The binder covers a mixed surface on an EthD domain-containing protein from a Chloroflexota bacterium: a helical stretch, greasy patches on nearby strands, and loops dotted with charge. Every structure and outcome here is a computer's prediction, not a measurement.

The target: MLAYVFWHWPSSNVEAGEYDHLLRRFHAALGDAAPPGFRGSVVFRVAGNAPWLGGTPAYADWYLVDGSAALDPLNVAAVSGACQAPHDQVARAADKGVGSLLALRGERADIAAARLSTWLAKPKGMPYDEFYAATQAVLGPARGTLWRRQMVLGPTPEFGILSAEPVPLQDAFQPLQLELSAL

The starting design, a 71-residue minibinder: SKKEKKLKELKEKIEKAAKEGSLAKVVSILEEFIKEHVPNNADEEVVLNVPAKGLKPPSFFPPELLIKVKV

Here is the predicted structure of the unmutated complex.
């Protein structure tokens, strides 16, 4: 499973309630279009400080797909048919944004219940197998989902964790925690 | 070096796929590279800048892709 994650914020002349409304309209239309391999989307309002967030209030859109083959149909659907007008309205209301492509490391979970995204790095000198063992030990079977950055369309650290509760992480991972509120 | 040659080949394949306008191909090429060429002890992060002109994302897309791969 892949997630395309788009970080964005409204233009200074757009009210947050209006921006939320436009986002809900777009994501509802995209869900109805249901392009092949698309598994749904969640919009989070984001609280906290991160170097890749250029405005407030900040938002993160998570688009879930089965694999890379679903990305081109998703792109076409998002700017076509019933999605085109809602997409264009959100695009005009947005100031800027950055994107990332992440791969799920582990079992699928409902990300809509996430209240935190924690961004972290594998330390220099640590093998990936050791890093995965350490993160699995603190996540266990159900505490959260681990995501690995596959392609940088944005400036996030290599790894992200979605969870409902704080996760105890080593200082060596340089964790950066952001609060999420699903729209 | 063999590492530098592999990275050059990766960049060329990704640039071609991006010019064709396929994000799916860009990601597929990158997934294959990570699977075949990124070792368990990879530690050095390399940045590849790829023009994104041909790509059509679901929303705002940068003029360049920054591809960060550990080697």
């Amino acid at each position: 499973m892949l997630a395309y994650v788009f970080w964005h914020w409204p233009s200074s002349n757009v009210e947050a309630g209006e921006y939320d409304h436009l986002l809900r309209r777009f994501h509802a239309a995209l869900g109805d279009a249901a392009p092949p391999g698309f598994r749904g989307s969640v919009v989070f309002r984001v609280a906290g400080n991160a170097p890749w967030l250029g405005g407030t209030p900040a938002y993160a859109d998570w688009y879930l797909v089965d694999g890379s083959a679903a990305l081109d149909p998703l792109n076409v659907a998002a700017v076509s048919g019933a999605c085109q007008a809602p997409h264009d309205q959100v695009a005009r209301a947005a100031d800027k944004g950055v994107g990332s492509l992440l791969a799920l490391r582990g079992e699928r979970a409902d990300i809509a219940a996430a209240r935190l995204s924690t961004w972290l790095a594998k330390p220099k000198g640590m093998p990936y197998d050791e890093f995965y063992a350490a993160t699995q030990a603190v996540l266990g079977p159900a505490r959260g989902t681990l995501w690995r950055r596959q392609m940088v369309l944005g400036p996030t650290p290599e790894f992200g964790i979605l969870s409902a509760e704080p996760v105890p992480l080593q200082d060596a991972f340089q964790p950066l925690q952001l609060e999420l509120s699903a729209l | 070096s063999k590492k530098e040659k592999k990275l050059k080949e990766l960049k060329e394949k990704i640039e071609k796929a991006a010019k064709e306008g396929s994000l799916a191909k860009v990601v597929s090429i990158l997934e294959e590279f990570i699977k075949e060429h990124v070792p368990n002890n990879a530690d050095e992060e390399v940045v590849l800048n790829v023009p994104a002109k041909g790509l059509k994302p679901p929303s705002f897309f940068p003029p360049e892709l920054l591809i960060k791969v550990k080697v």

Replacements always refer to the binder, and each mutant is built on the current lead.

Is V47I/K68I bad news for predicted binding? Strand residue V47 makes no lasting contact, while K68 lies against the target's V152 and like-charged R149. The news is neutral, and the start remains the lead. I68 keeps both neighbors, so removing the repulsion brings no evident gain in this pairing.

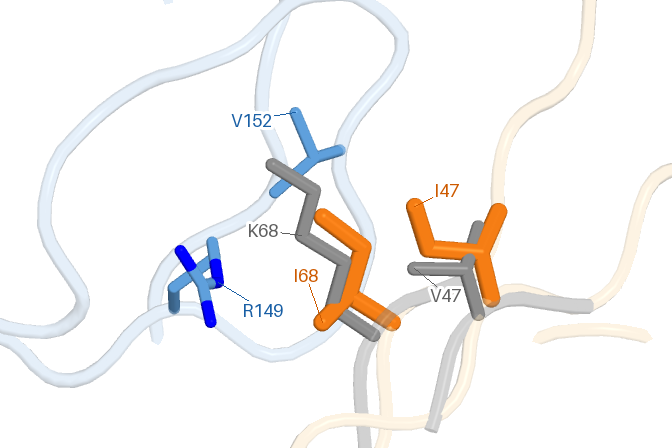
K68I and V47I with target R149 and V152, showing old side chains in gray, new ones in orange and target residues in blue. Dashes in these pictures mark polar contacts in a single prediction; only those that persist from model to model count as bonds in the text.

Is modelled binding worse or better with K6L/P58D/L66K/V71I? Loop residue P58 rests on target N75, L66 pairs backbones with V152, and the other two have no regular partner. Better, and all four carry forward. D58 only grazes V79 and K66 keeps the pairing, while binder F60 trades target F6 for L74 and N75. That resettled loop may help, but no single replacement can claim credit.

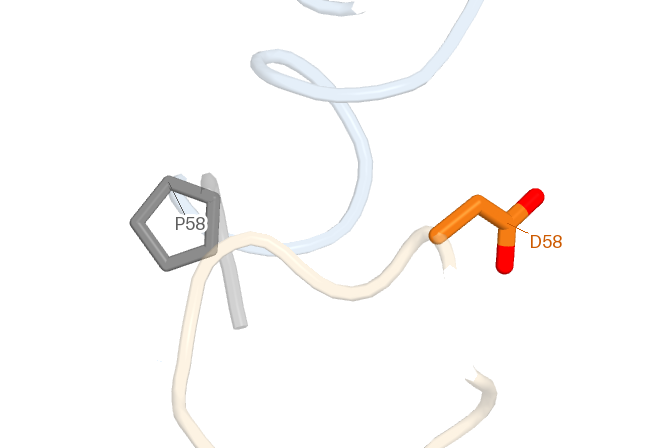
P58D, with the old binder overlaid on the new pose and no target residue near enough to draw.

Would swapping the current lead for L23F/V38F improve predicted binding? L23, in the second helix, touches target L71 and bonds to D72 through its backbone, while loop residue V38 brushes Y128 and R148. No, it's a lateral move. F38 leans more fully on both partners, but F23 loses L71, so the effects may cancel.

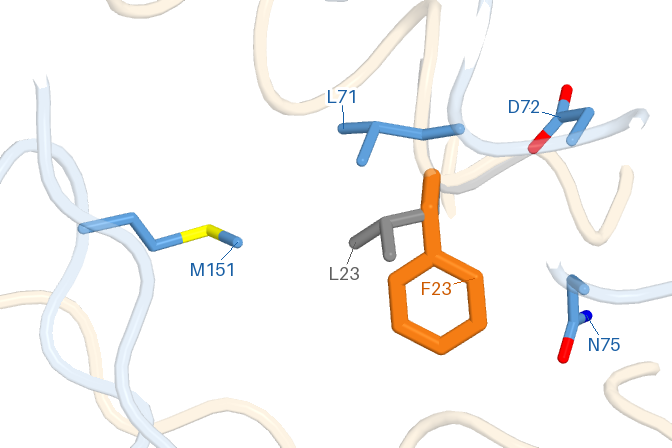
L23F with target L71, D72, N75 and M151.

Is L23F/A24S/V38F bad news in the model? It repeats that pair and also changes A24, which sits against target D72 and hydrogen-bonds to it through the backbone. No, predicted binding rises, giving a new lead. Only serine separates this mutant from the previous one, so it earns the credit in this setting. Its small hydroxyl adds hydrogen bonds to D72 and the backbone of S68, probably anchoring the start of the helix.

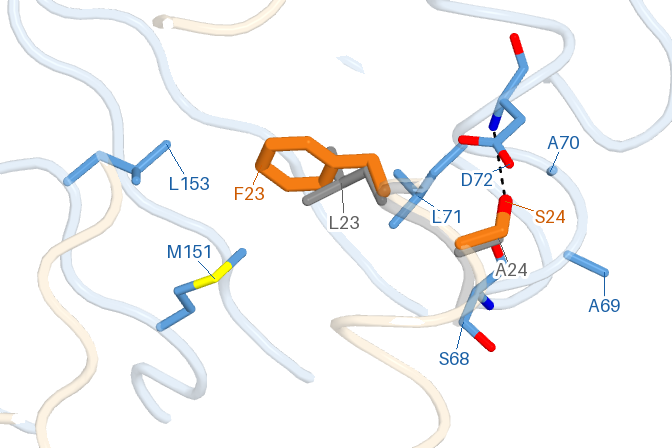
A24S and L23F with target S68, A69, L71, D72 and their neighbors.

Is computed binding worse or better with I34E/D58N/K66E? Helix residue I34 skims target R148, D58 skims V79, and K66 pairs with the V152 backbone. Neither; it is about unchanged. E34 forms salt bridges with R105 and R148, and N58 meets V79. However, E66 loses the pairing and binder F60 leaves Y4 and Y63, which may offset the gains.

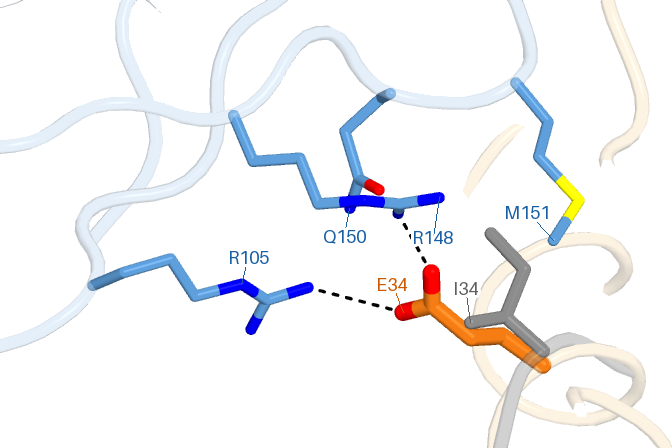
I34E with target R105, R148, Q150 and M151.

Would A42E/F60T/L65F be a predicted improvement on the current lead? The backbone of A42 bonds to target K122, F60 nestles among Y4, F26, Y63, L74, N75 and A78, and L65 covers M151 and L153. No, it's a large setback, with no reliable placement for the binder. A small threonine probably cannot fill F60's largely hydrophobic pocket, though the other replacements may contribute.

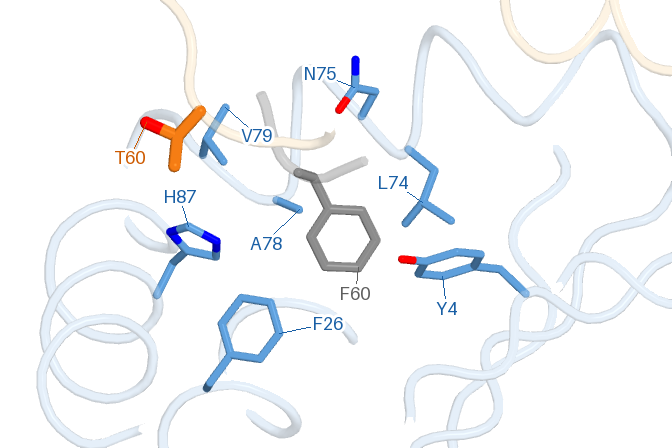
F60T overlaid on the earlier design's pose, with target residues including Y4, F26, L74 and N75.

Does V27T/E64R spell trouble for predicted binding? Helix residue V27 fits against target S68, L71 and L101, while strand residue E64 just reaches L153. Yes, it suffers badly, and the model finds no convincing complex. Threonine resembles valine in shape but may bury a hydroxyl among leucines; the charge reversal at 64 could also matter.

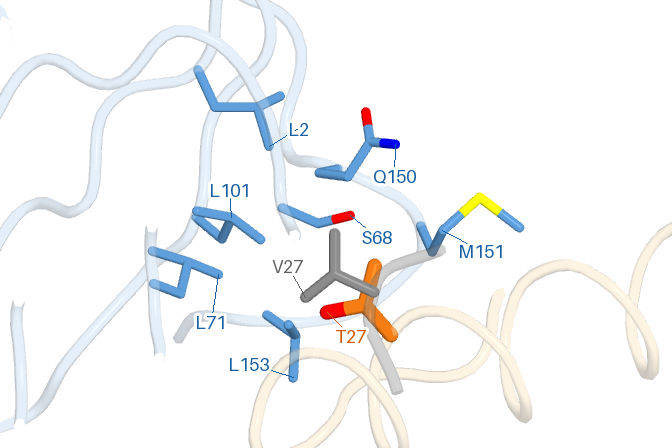
V27T with target S68, L71, L101 and nearby residues.

Does modelled binding fall or rise with S24Y/F60M/L65M? These positions supply the hydrogen bonds around target D72, the ring in the Y4 pocket, and the cover for M151 and L153. It falls sharply. Y24 touches S68 and A69 but loses serine's bonds, M60 keeps most of the pocket but misses F26, and M65 loses M151. Several weakened anchors probably add up.

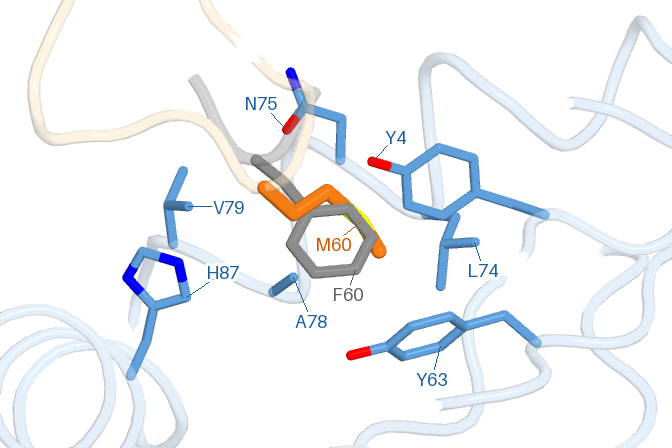
F60M with target residues including Y4, Y63, L74 and N75.

Would trading the current lead for F23K/L55F improve the prediction? F23 bonds to target D72 through its backbone, and loop residue L55 lightly touches N75. No, it's a major step back. K23 keeps that bond and reaches N75, but F55 finds no partner, the binder moves, and its residues 59 to 61 lose their hydrogen bonds to N75. Lysine may be competing with that loop.

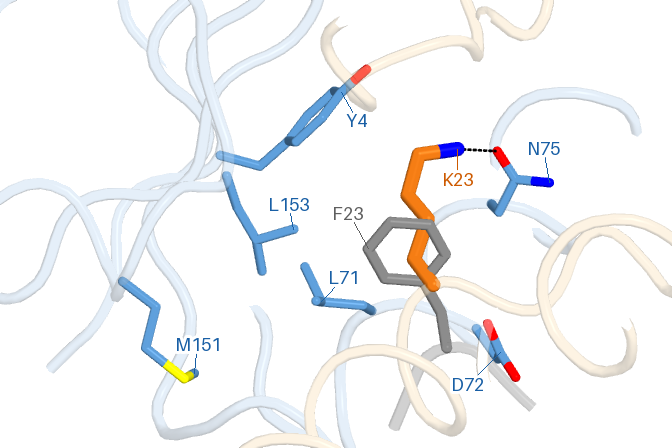
F23K with target residues including L71, D72, N75 and M151.

Is F23G/L30V/P62S/K66L bad news for computed binding? F23 and K66 make backbone bonds to target D72 and V152, helix residue L30 grazes Q150 and M151, and loop residue P62 rests on L153. Yes, very bad: no trustworthy pose emerges. Glycine in a helix and the loss of a proline could loosen the binder, but the cause cannot be isolated.

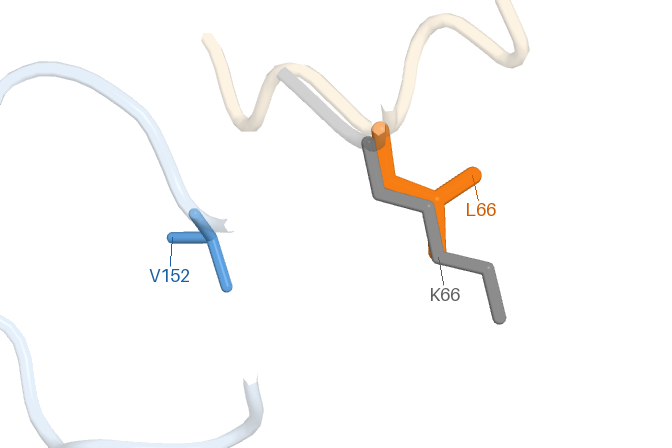
K66L overlaid on the earlier design's pose, with target V152.

Is predicted binding worse or better with S24I/F38Q/N40E/D43I? S24 bonds to target S68 and D72, F38 lies on Y128 and R148, loop residue N40 bonds to Y128 and D129, and strand residue D43 forms a salt bridge with K122. Far worse. I24 lacks the hydroxyl, Q38 and E40 disengage, and I43 merely brushes K124. The binder sits differently, plausibly because so many polar anchors vanish together.

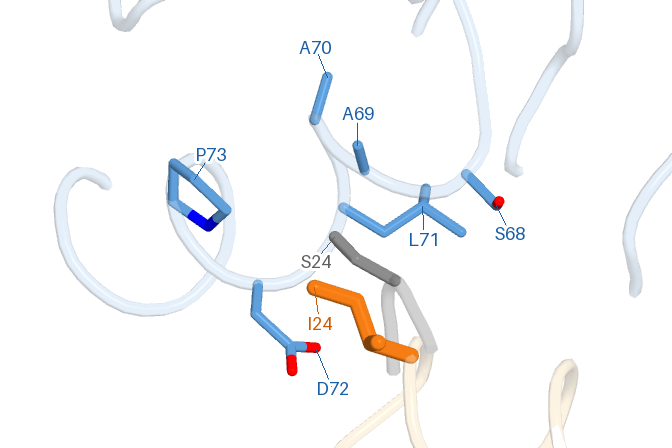
S24I with target residues S68 through P73.

Would moving to I34E/A52F improve binding in the model? I34 is in light contact with target R148, and loop residue A52 has no regular partner. Yes, and this becomes the current lead. E34 again bridges R105 and R148 and touches M151, now without replacements at 58 and 66. An acid between arginines is an appealing explanation, though F52, which stays off the target, could act indirectly.

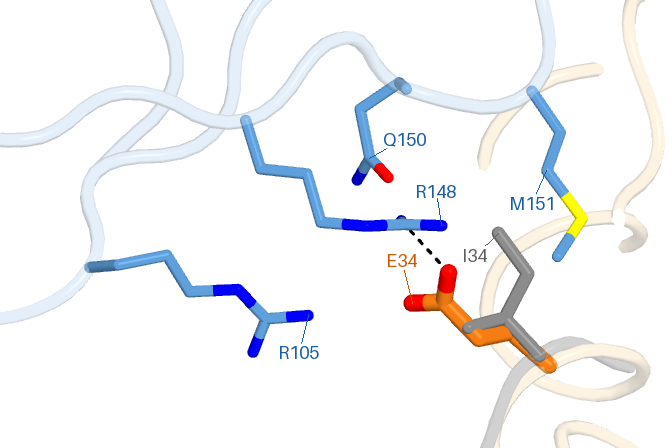
I34E with target R105, R148, Q150 and M151.

Is F33Q/E34L/F38Q/N40Q bad news for predicted binding? Helix residue F33 makes no lasting contact, E34 holds the target's arginine pair, F38 lies on Y128 and R148, and N40 grips Y128 and D129. Yes, it drops steeply. Q40 preserves asparagine's contacts and Q38 bonds to R148, but the salt bridges at 34 and the ring against Y128 are gone. Those losses are likely suspects, along with any structural role for F33.

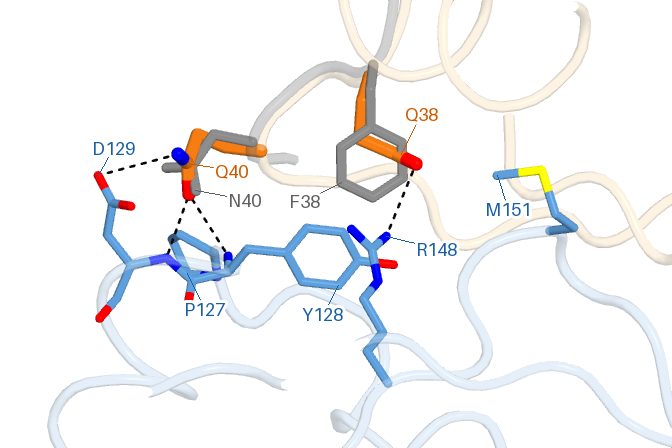
N40Q and F38Q with target P127, Y128, D129, R148 and M151.

Is modelled binding worse or better with E31L/N40F/L55M? Helix residue E31 hydrogen-bonds to target S68, N40 bonds to Y128 and D129, and L55 now spans N75, V76 and V79. Worse. L31 and M55 make only glancing contact, and F40 lets go. Greasy side chains seem poor substitutes for these hydrogen bonders, though the loss at 55 may count too.

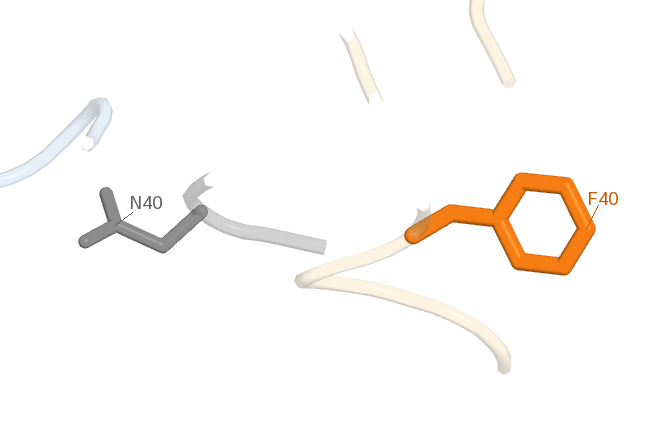
N40F, with the old binder overlaid on the new pose and no target residue near enough to draw.

Would swapping in K56L improve predicted binding? This loop lysine lies along target V79 and forms a salt bridge with D88. No, it's a setback. L56 touches N75 instead, and binder F60 slips from Y4, F26 and Y63. The charged tether probably helps position the whole loop.

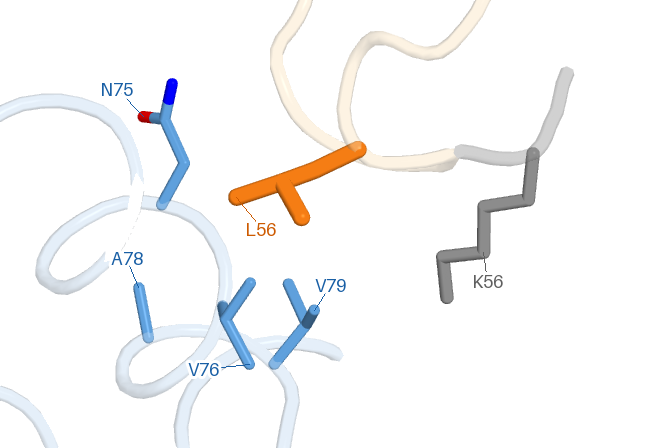
K56L, with the old binder overlaid on the new pose, beside target N75, V76, A78 and V79.

Is G54Q bad news for computed binding? This loop glycine has no regular partner on the target. No, good news: the prediction improves and the replacement stays. Q54 makes no lasting contact either, although binder S24 gains A69 and the backbone of D58 bonds to H87. Direct contacts don't explain the gain; a less flexible loop might.

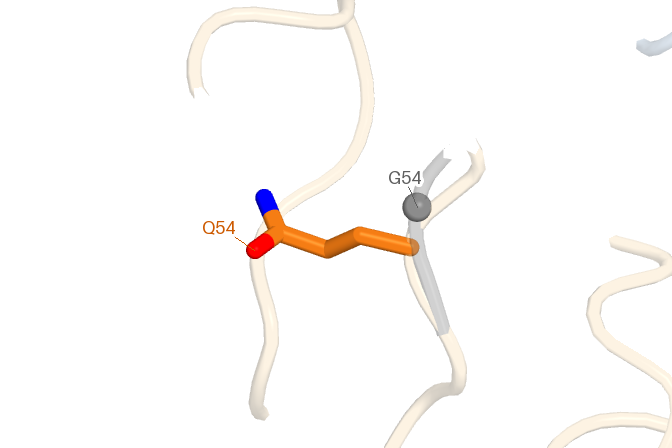
G54Q, with no target residue near enough to draw.

That mutant is the overall best, with a confidently modelled interface and far better predicted binding than the start. It carries K6L/L23F/A24S/I34E/V38F/A52F/G54Q/P58D/L66K/V71I.

Its sequence: SKKEKLLKELKEKIEKAAKEGSFSKVVSILEEFEKEHFPNNADEEVVLNVPFKQLKPDSFFPPELKIKVKI

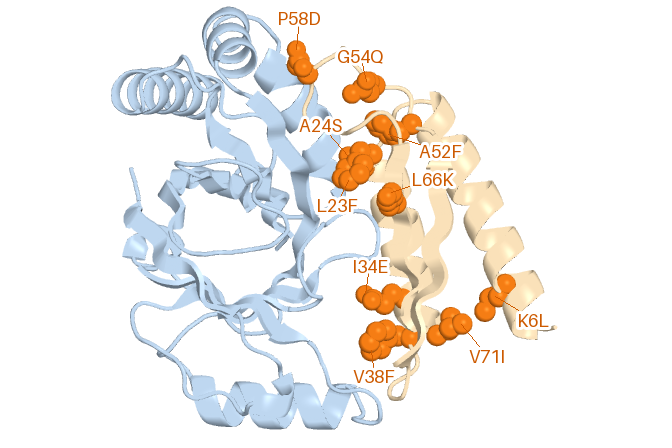
The final complex, with the target in pale blue, the binder in pale orange and side chains changed from the start as orange spheres.

The predictions favor hydrophobic contacts framed by well-matched polar groups. On the binder, that means phenylalanine at 60 for the target's Y4, F26 and Y63 pocket, and nonpolar side chains at 23, 27 and 30 for the patch around L71, L101 and V152. Around them, the best-supported choices are serine at 24 for D72 and lysine at 56 for D88. Evidence from combined replacements also favors glutamate at 34 for R105 and R148, an amide at 40 and a ring at 38 near Y128, and acids at 31 and 43 for S68 and K122.

The models argue against bulk at 24, a smaller or polar side chain at 60, a hydroxyl at 27, and trading salt bridges or hydrogen bonds for grease, though only K56L tests such a loss alone. Loop positions that stay off the target, such as 54, are worth exploring too.